# Side-chain swaps in a minibinder against TsaE

The binder covered a largely helical surface of TsaE, where leucine and tyrosine side chains lay among acidic and other polar groups, and reached onto the neighbouring loops. This target was the tRNA threonylcarbamoyladenosine biosynthesis protein from Bacteria candidate phyla, and the binder was a 66-residue design with four helices.

Target sequence: MNMEKIFIIEKVEDLSKIVDFILSMKISSPLIFLYGNLGAGKTEFVRSFSKNFGIENVSSPTFNIVHRYENDKVKITHIDLYRITTLSHFLELDPYQLFEDSNFTFIEWPEILEQLDLKDYNLIKIFIEIVDEKRKVKILC

Starting binder: SELDAVFDLFDRLFGIRPGSAADEFRRVEVERFGGDPEEIAAYLQRRIDDRLENSPLFRRRLAALQ

Backbone model:
């Protein structure tokens, strides 16, 4: 991990600045871990990101665990691990196939995956925190 | 043992760190197969073989483990 960047975002629509920053790094097939409390803006970030590629109908995958979005430009996998309490349950999703078949993989509530050695993947960690009605967004790569 | 060796290979290829929740995973697999070490080892080996067949990344991981 060799980079840290912090943004202060006052409005949800300003998330596009962070999307642009991430895309400018040109990281191949990143795994993007989204940390933050309920309501912090994790799904909204994925929606803003996906909109950059013309994908409009992003919804929270909390119930279905995995949502996949695809067009002629991109394959995006969006995973929400809020309800996944064991590594065994996660591994039954065949997640490595999902990572390897995707241009971008977003993972909400990624804490259980910190038990895995993911050194062969390009990992981006994004921490979203609400402070004084603004969002502080920290990006580690 | 042969079962221990297969678990070790599985953990290394799937990136499971020692002292993680992987102990719960191992216990579930033991319970699922009634503690039969040959059935457990065969199950784990089939999962390994499937990933190796379908993933260049896992094939590189295997080569790196020696």
């Amino acid at each position: 991990m060799n980079m840290e960047k912090i943004f202060i975002i006052e409005k949800v629509e300003d998330l596009s600045k962070i999307v642009d920053f991430i895309l400018s790094m040109k990281i191949s097939s990143p795994l993007i871990f989204l940390y933050g409390n309920l309501g912090a803006g994790k799904t909204e970030f994925v929606r803003s990101f996906s909109k950059n590629f013309g994908i409009e109908n992003v919804s929270s995958p909390t119930f279905n665990i995995v949502h996949r979005y695809e067009n002629d430009k991109v394959k995006i996998t969006h995973i929400d691990l809020y309800r996944i309490t064991t590594l065994s349950h996660f591994l039954e999703l065949d997640p490595y196939q999902l990572f390897e078949d995707s241009n971008f993989t977003f993972i909400e509530w990624p804490e259980i995956l910190e038990q895995l050695d993911l050194k062969d993947y390009n990992l981006i960690k994004i921490f979203i925190e609400i402070v004084d009605e603004k969002r502080k967004v920290k990006i580690l790569c | 043992s042969e079962l221990d060796a297969v678990f070790d290979l599985f953990d290394r290829l799937f990136g499971i760190r020692p002292g993680s929740a992987a102990d719960e995973f191992r216990r579930v697999e033991v319970e699922r197969f009634g503690g039969d070490p040959e059935e457990i080892a065969a199950y784990l080996q089939r999962r390994i073989d499937d990933r190796l067949e379908n993933s260049p990344l896992f094939r590189r991981r295997l080569a790196a483990l020696q």

Nothing here was measured: the structures and all effects on binding were computed predictions, best read as plausible guesses. Each trial made one or two swaps in the parent, meaning the best binder design up to that point.

## The loop after helix 1 and the start of helix 4

Trial 1 combined G15D and L57R. In the binder's first loop, Gly15 made a backbone-to-backbone hydrogen bond with target Asp117, while Leu57 on helix 4 rested against target Glu100, Asp120 and Tyr121. The pair was predicted to diminish binding, and the starting design remained the parent. The variant could not be placed reliably on the target. An aspartate beside target Asp117 may have been repelled, or the leucine's packing may have been missed, but the two effects could not be separated.

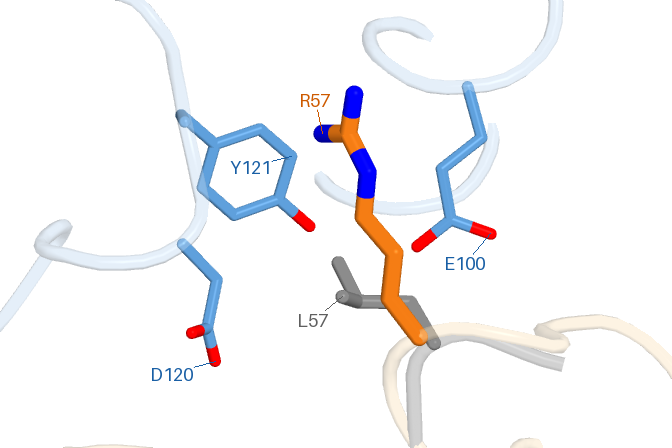
L57R beside target Glu100, Asp120 and Tyr121, with the old side chain in gray, the new one in orange and target residues in blue. The close-ups each come from a single predicted structure, whose polar contacts are dashed; the description keeps to bonds found in a majority of the models.

Trial 2 changed adjacent loop positions with I16V and R17V. Binder Ile16 only grazed target Leu87, Leu91 and Leu116. Its neighbour Arg17 lay along target Gln115, Leu116 and Asp117 and hydrogen-bonded to the Leu116 backbone. This variant came out behind in the prediction, with no dependable bound arrangement. Valine is short and has no side-chain hydrogen-bond donor, so lost reach at position 17 was a plausible cause, though trimming position 16 may also have mattered.

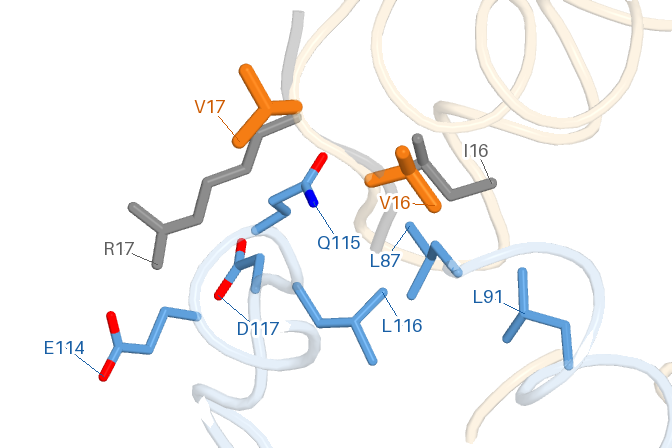
I16V and R17V with target Leu87, Leu91 and the stretch from Glu114 to Asp117.

## Helix 3 and its surroundings

Trial 3 made the single swap R47M. From binder helix 3, Arg47 had formed a salt bridge with target Glu92 and a hydrogen bond to the backbone of target Leu91. The swap was predicted to boost binding greatly, and this design became the parent. Met47 gave up those polar contacts and settled against Leu91. A flexible, nonpolar side chain probably suited the leucine better than a charged group, which is costly to withdraw from water even when it finds a partner.

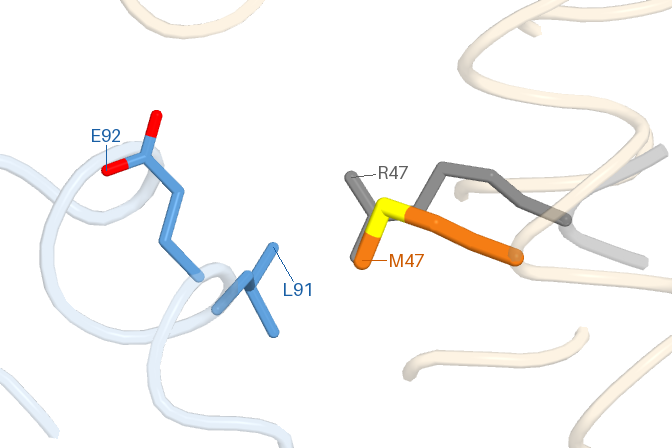
R47M next to target Leu91 and Glu92.

Trial 4 paired Y43F on helix 3 with R61Y on helix 4. Binder Tyr43 had only glancing contact with target Glu92, and binder Arg61 formed a salt bridge with target Asp120. The result was far inferior by the score, and both swaps were dropped. Its position on the target was uncertain. Tyrosine could not replace the arginine's charge, which offered one explanation, although the hydroxyl at position 43 disappeared at the same time.

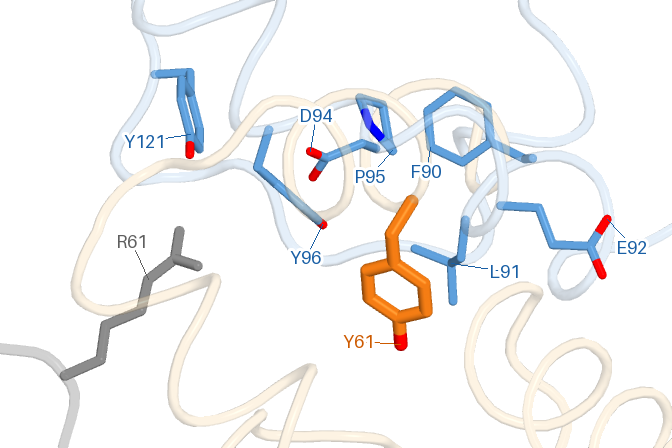
R61Y shown with target residues including Leu91, Glu92, Tyr96 and Tyr121.

In trial 5 the swap was R51G. Arg51, on binder helix 3, formed salt bridges with target Asp94 and Glu100, and both leaned on and hydrogen-bonded to target Gln97. The glycine variant was expected to be a much weaker binder, and no trustworthy complex emerged. Removing the side chain presumably left this acidic patch without its partner, and glycine may also have loosened the helix.

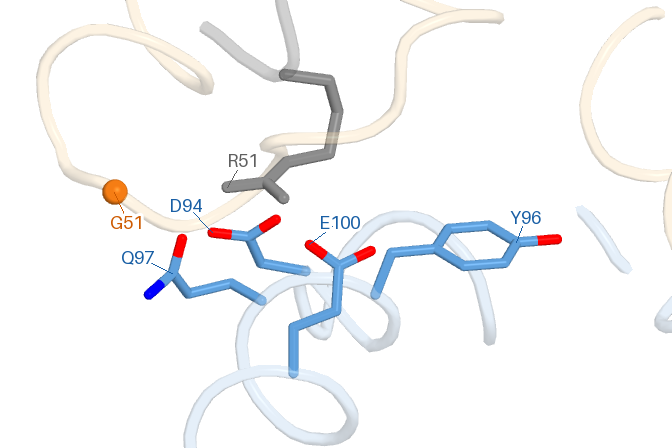
R51G facing target Asp94, Tyr96, Gln97 and Glu100.

## Helices 1 and 2 and the loop between them

Trial 6 brought A21L and F25H to helix 2. Binder Ala21 sat against target Gln115, and binder Phe25 against target Ser88 and Leu91. Together the swaps were predicted to be very harmful. With no reliable placement to inspect, the cause stayed open: leucine may have crowded a spot that fitted alanine, or the more polar histidine may have been a poor partner for target Leu91.

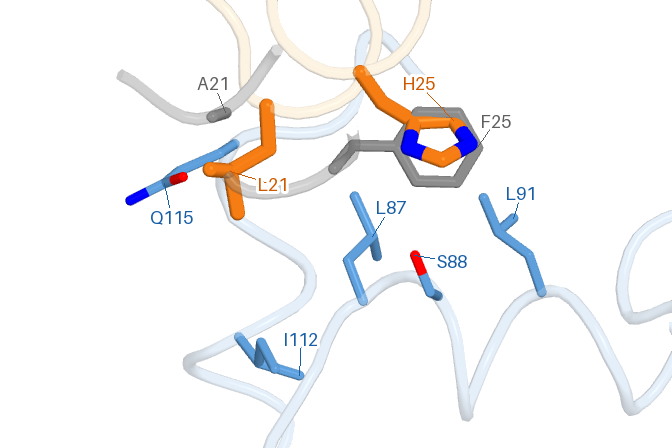
A21L and F25H among target Leu87, Ser88, Leu91, Ile112 and Gln115.

Trial 7 introduced F14E on helix 1. Binder Phe14 lay against target Tyr96 and also hydrogen-bonded to it through the backbone. The variant came out far behind in the prediction, and its binding geometry was unresolved. Glutamate could in principle have kept a backbone bond, so the likelier problem was the exchange of a nonpolar ring for a negative charge on an already acidic surface.

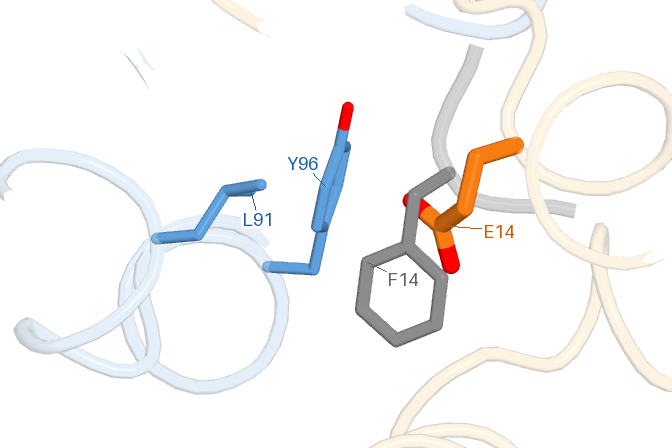
F14E near target Leu91 and Tyr96.

Trial 8 applied R17K and P56A to the parent carrying Met47. Binder Arg17 ran along target Gln115, Leu116 and Asp117, with a backbone-to-backbone hydrogen bond to Gln115 and a hydrogen bond to the Leu116 backbone. Binder Pro56, at the start of helix 4, had no consistent target contact. The new design was superior by the score, and both swaps were carried forward.

Lys17 kept the packing and the Gln115 bond, but hydrogen-bonded to the backbone of target Glu114 in place of Leu116. Elsewhere, binder Arg32 gained a hydrogen bond to target Ser88, while binder Val28 lost its contact with that serine. Lysine may have fitted this stretch of backbone better, or alanine may have altered helix 4 favorably. Neither swap was tried alone, so neither could take the credit.

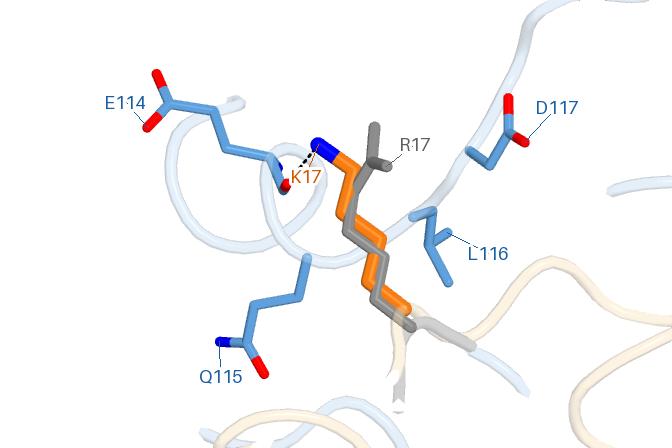
R17K alongside target Glu114, Gln115, Leu116 and Asp117.

## The target surface from Ser88 to Glu100

Trial 9 made R51N in the new parent, where binder Arg51 still engaged target Asp94, Gln97 and Glu100. This swap was predicted to diminish binding sharply, and it yielded no convincing complex. Asparagine can form hydrogen bonds, but it is neutral and much shorter than arginine, which suggested that polarity alone was not enough here.

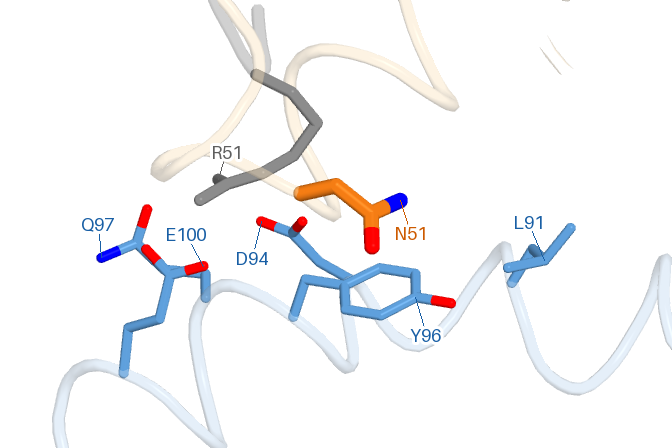
R51N with target Leu91, Asp94, Tyr96, Gln97 and Glu100.

Trial 10 joined F10L to R51Q. Phe10 on binder helix 1 contacted target Leu91, and binder Arg51 spanned the acidic patch around target Gln97. The combination was expected to be a far weaker binder, and its contacts could not be assigned reliably. Glutamine reaches farther than asparagine but is also uncharged, so the result fitted a need for positive charge at position 51. The smaller side chain at position 10 could have contributed too.

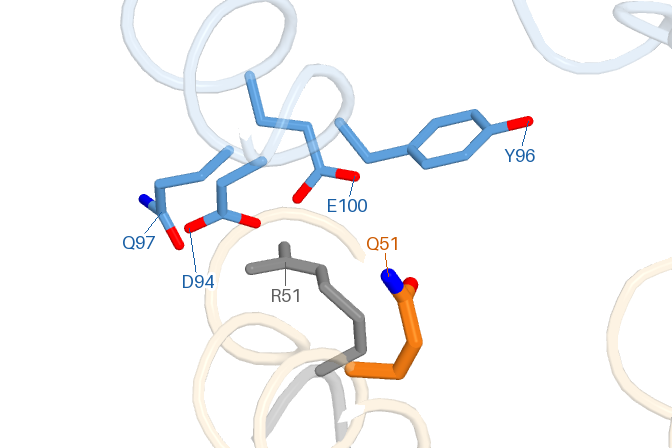
R51Q opposite target Asp94, Tyr96, Gln97 and Glu100.

Trial 11 combined E29H on helix 2 with F58Y on helix 4. Binder Glu29 hydrogen-bonded to target Ser88, and binder Phe58 rested on target Tyr96. By the score, the variant was markedly inferior to the parent.

His29 only brushed Ser88, while Tyr58 stayed against Tyr96. Other contacts shifted: binder Phe14 moved its packing from target Tyr96 to Leu91, and binder Phe25 from target Leu91 to Leu87. Binder Tyr43 gained a hydrogen bond to target Ser88, and binder Arg51 lost its bond to target Gln97. The interface seemed to have slipped into a poorer fit, which either swap could have caused.

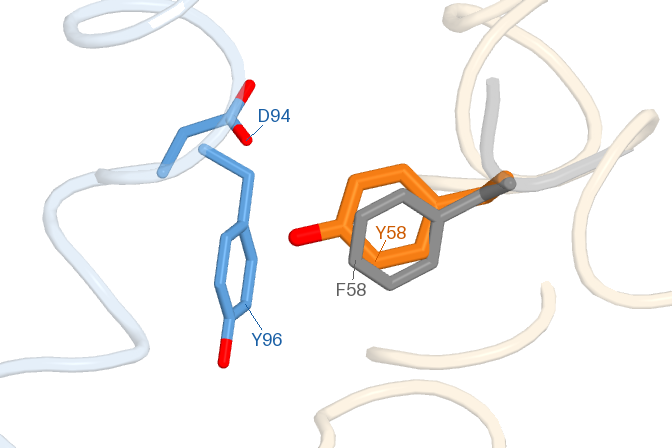
F58Y beside target Asp94 and Tyr96.

## Polar contacts on helices 2 and 4

The swap in trial 12 was R32F. On binder helix 2, Arg32 made a hydrogen bond to target Ser88 and a salt bridge with target Glu92. Phenylalanine was predicted to be strongly harmful, and the binder had no well-defined position on the target. The ring could supply neither polar interaction, which probably explained the drop.

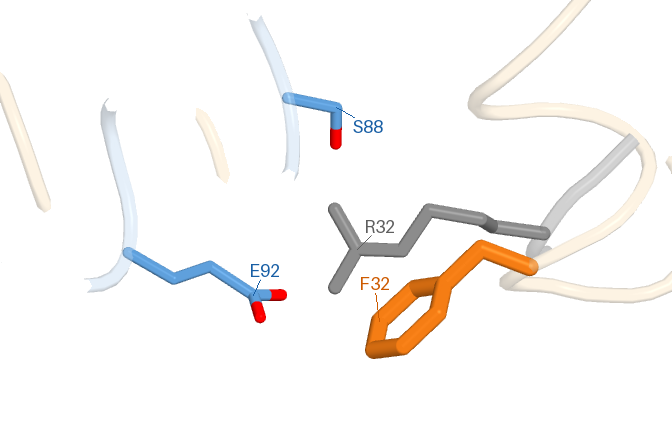
R32F near target Ser88 and Glu92.

Trial 13 made R61S on helix 4, where binder Arg61 was paired with target Asp120. The design fell well behind the parent in the prediction and could not be seated with any certainty. Serine presumably lacked both the reach and the charge for that pairing. As a single swap, this also strengthened the case that losing Arg61 had contributed in trial 4.

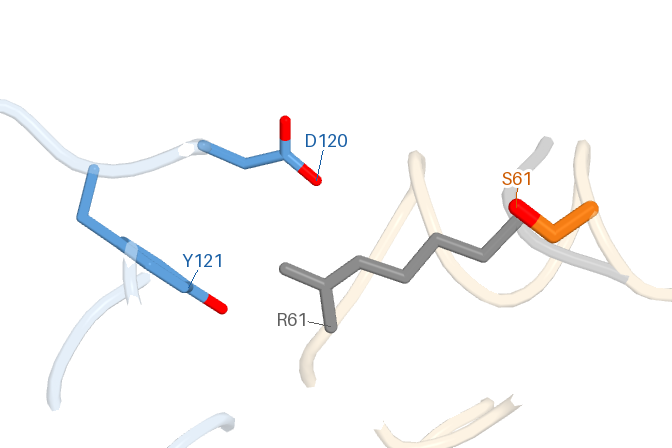
R61S next to target Asp120 and Tyr121.

Trial 14 returned to binder Arg32, the partner of target Ser88 and Glu92, with R32Q. A large loss of binding was predicted, again without a credible bound structure. Glutamine kept the ability to hydrogen-bond yet fared badly, as phenylalanine had. That pointed to arginine's charge, and perhaps its length, as the useful feature.

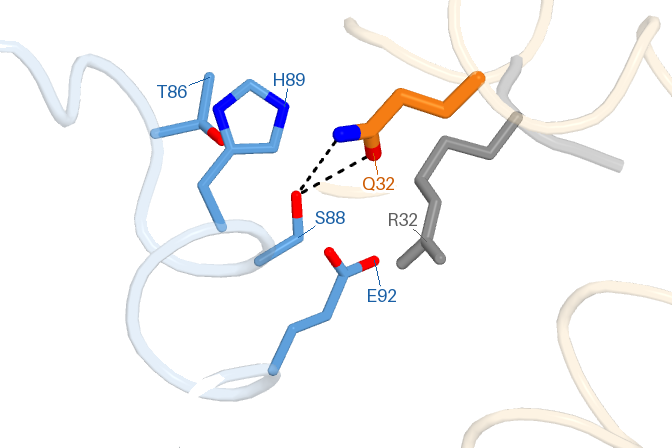
R32Q with target Thr86, Ser88, His89 and Glu92.

## Around target Leu87 and Tyr96

Trial 15 placed I16M in the first loop, where the parent's Ile16 nestled against target Leu87. The variant was expected to be a weaker binder and was not kept. Met16 still touched Leu87, but binder Met47 lost its contact with target Leu91. The branched isoleucine may have supported the neighbouring nonpolar packing better than the longer, more flexible methionine.

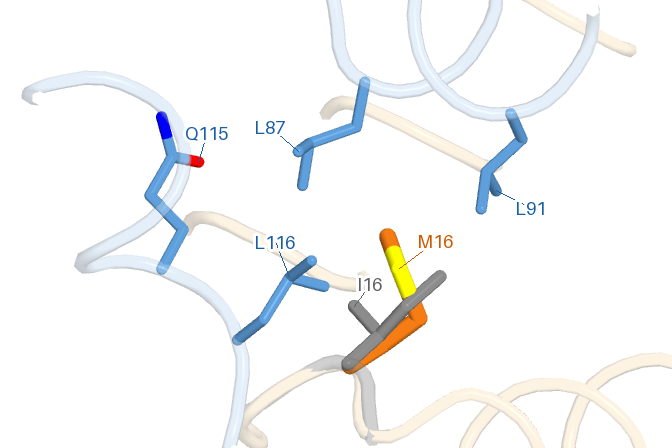
I16M among target Leu87, Leu91, Gln115 and Leu116.

Trial 16 paired R51G with F58V. Binder Arg51 contacted target Asp94, Gln97 and Glu100, and binder Phe58 lay against target Tyr96. The pair came out far behind in the prediction, leaving no reliable interface to examine. R51G had already been very costly alone in an earlier parent, so this trial said little about valine at position 58.

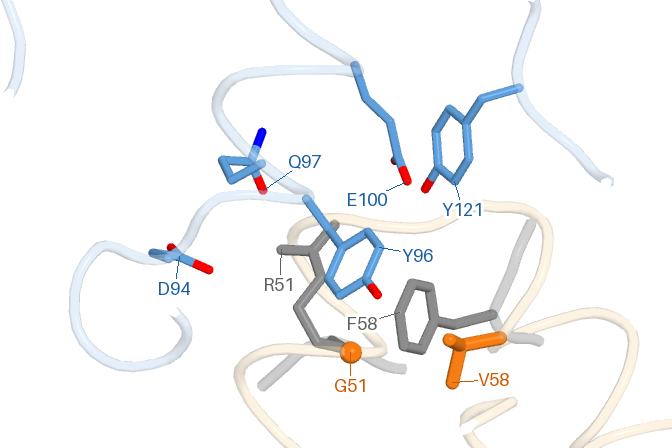
R51G and F58V with target Asp94, Tyr96, Gln97, Glu100 and Tyr121.

## The whole interface

The best design came from trial 8 and carried R17K, R47M and P56A. It was expected to be a much stronger binder than the starting design, and its interface was modelled with confidence.

Final binder: SELDAVFDLFDRLFGIKPGSAADEFRRVEVERFGGDPEEIAAYLQRMIDDRLENSALFRRRLAALQ

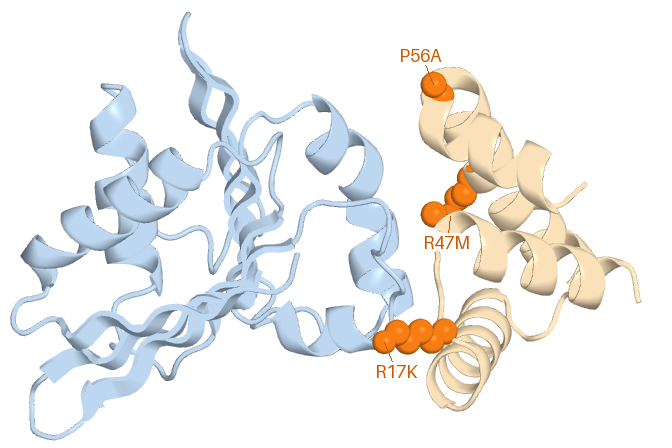
The final complex, with the target in pale blue, the binder in pale orange and the side chains that differ from the start as orange spheres.

The predictions favored nonpolar side chains over the target's leucines and tyrosines. Binder Phe10, Phe25 and Met47 gathered on target Leu91, binder Ile16 met target Leu87, binder Phe14 and Phe58 met target Tyr96, and binder Leu57 lay against target Asp120 and Tyr121. Methionine at position 47 was the only gain traced to a single swap. Several of the other positions were changed only in pairs, so their individual needs were less certain.

Around that packing, the predictions favored long, positively charged binder residues: Arg32 for target Glu92, Arg51 for target Asp94 and Glu100, and Arg61 for target Asp120. Along target Glu114 to Asp117, the preferred design used its Gly15 and Lys17 for hydrogen bonds to the backbone, with the small Ala21 nearby.

The swaps to avoid, by these predictions, were neutral replacements for those three arginines, an acidic residue at binder position 14, and methionine at position 16. A salt bridge was not always worth keeping, however: at binder position 47, beside target Leu91, nonpolar packing was predicted to serve far better.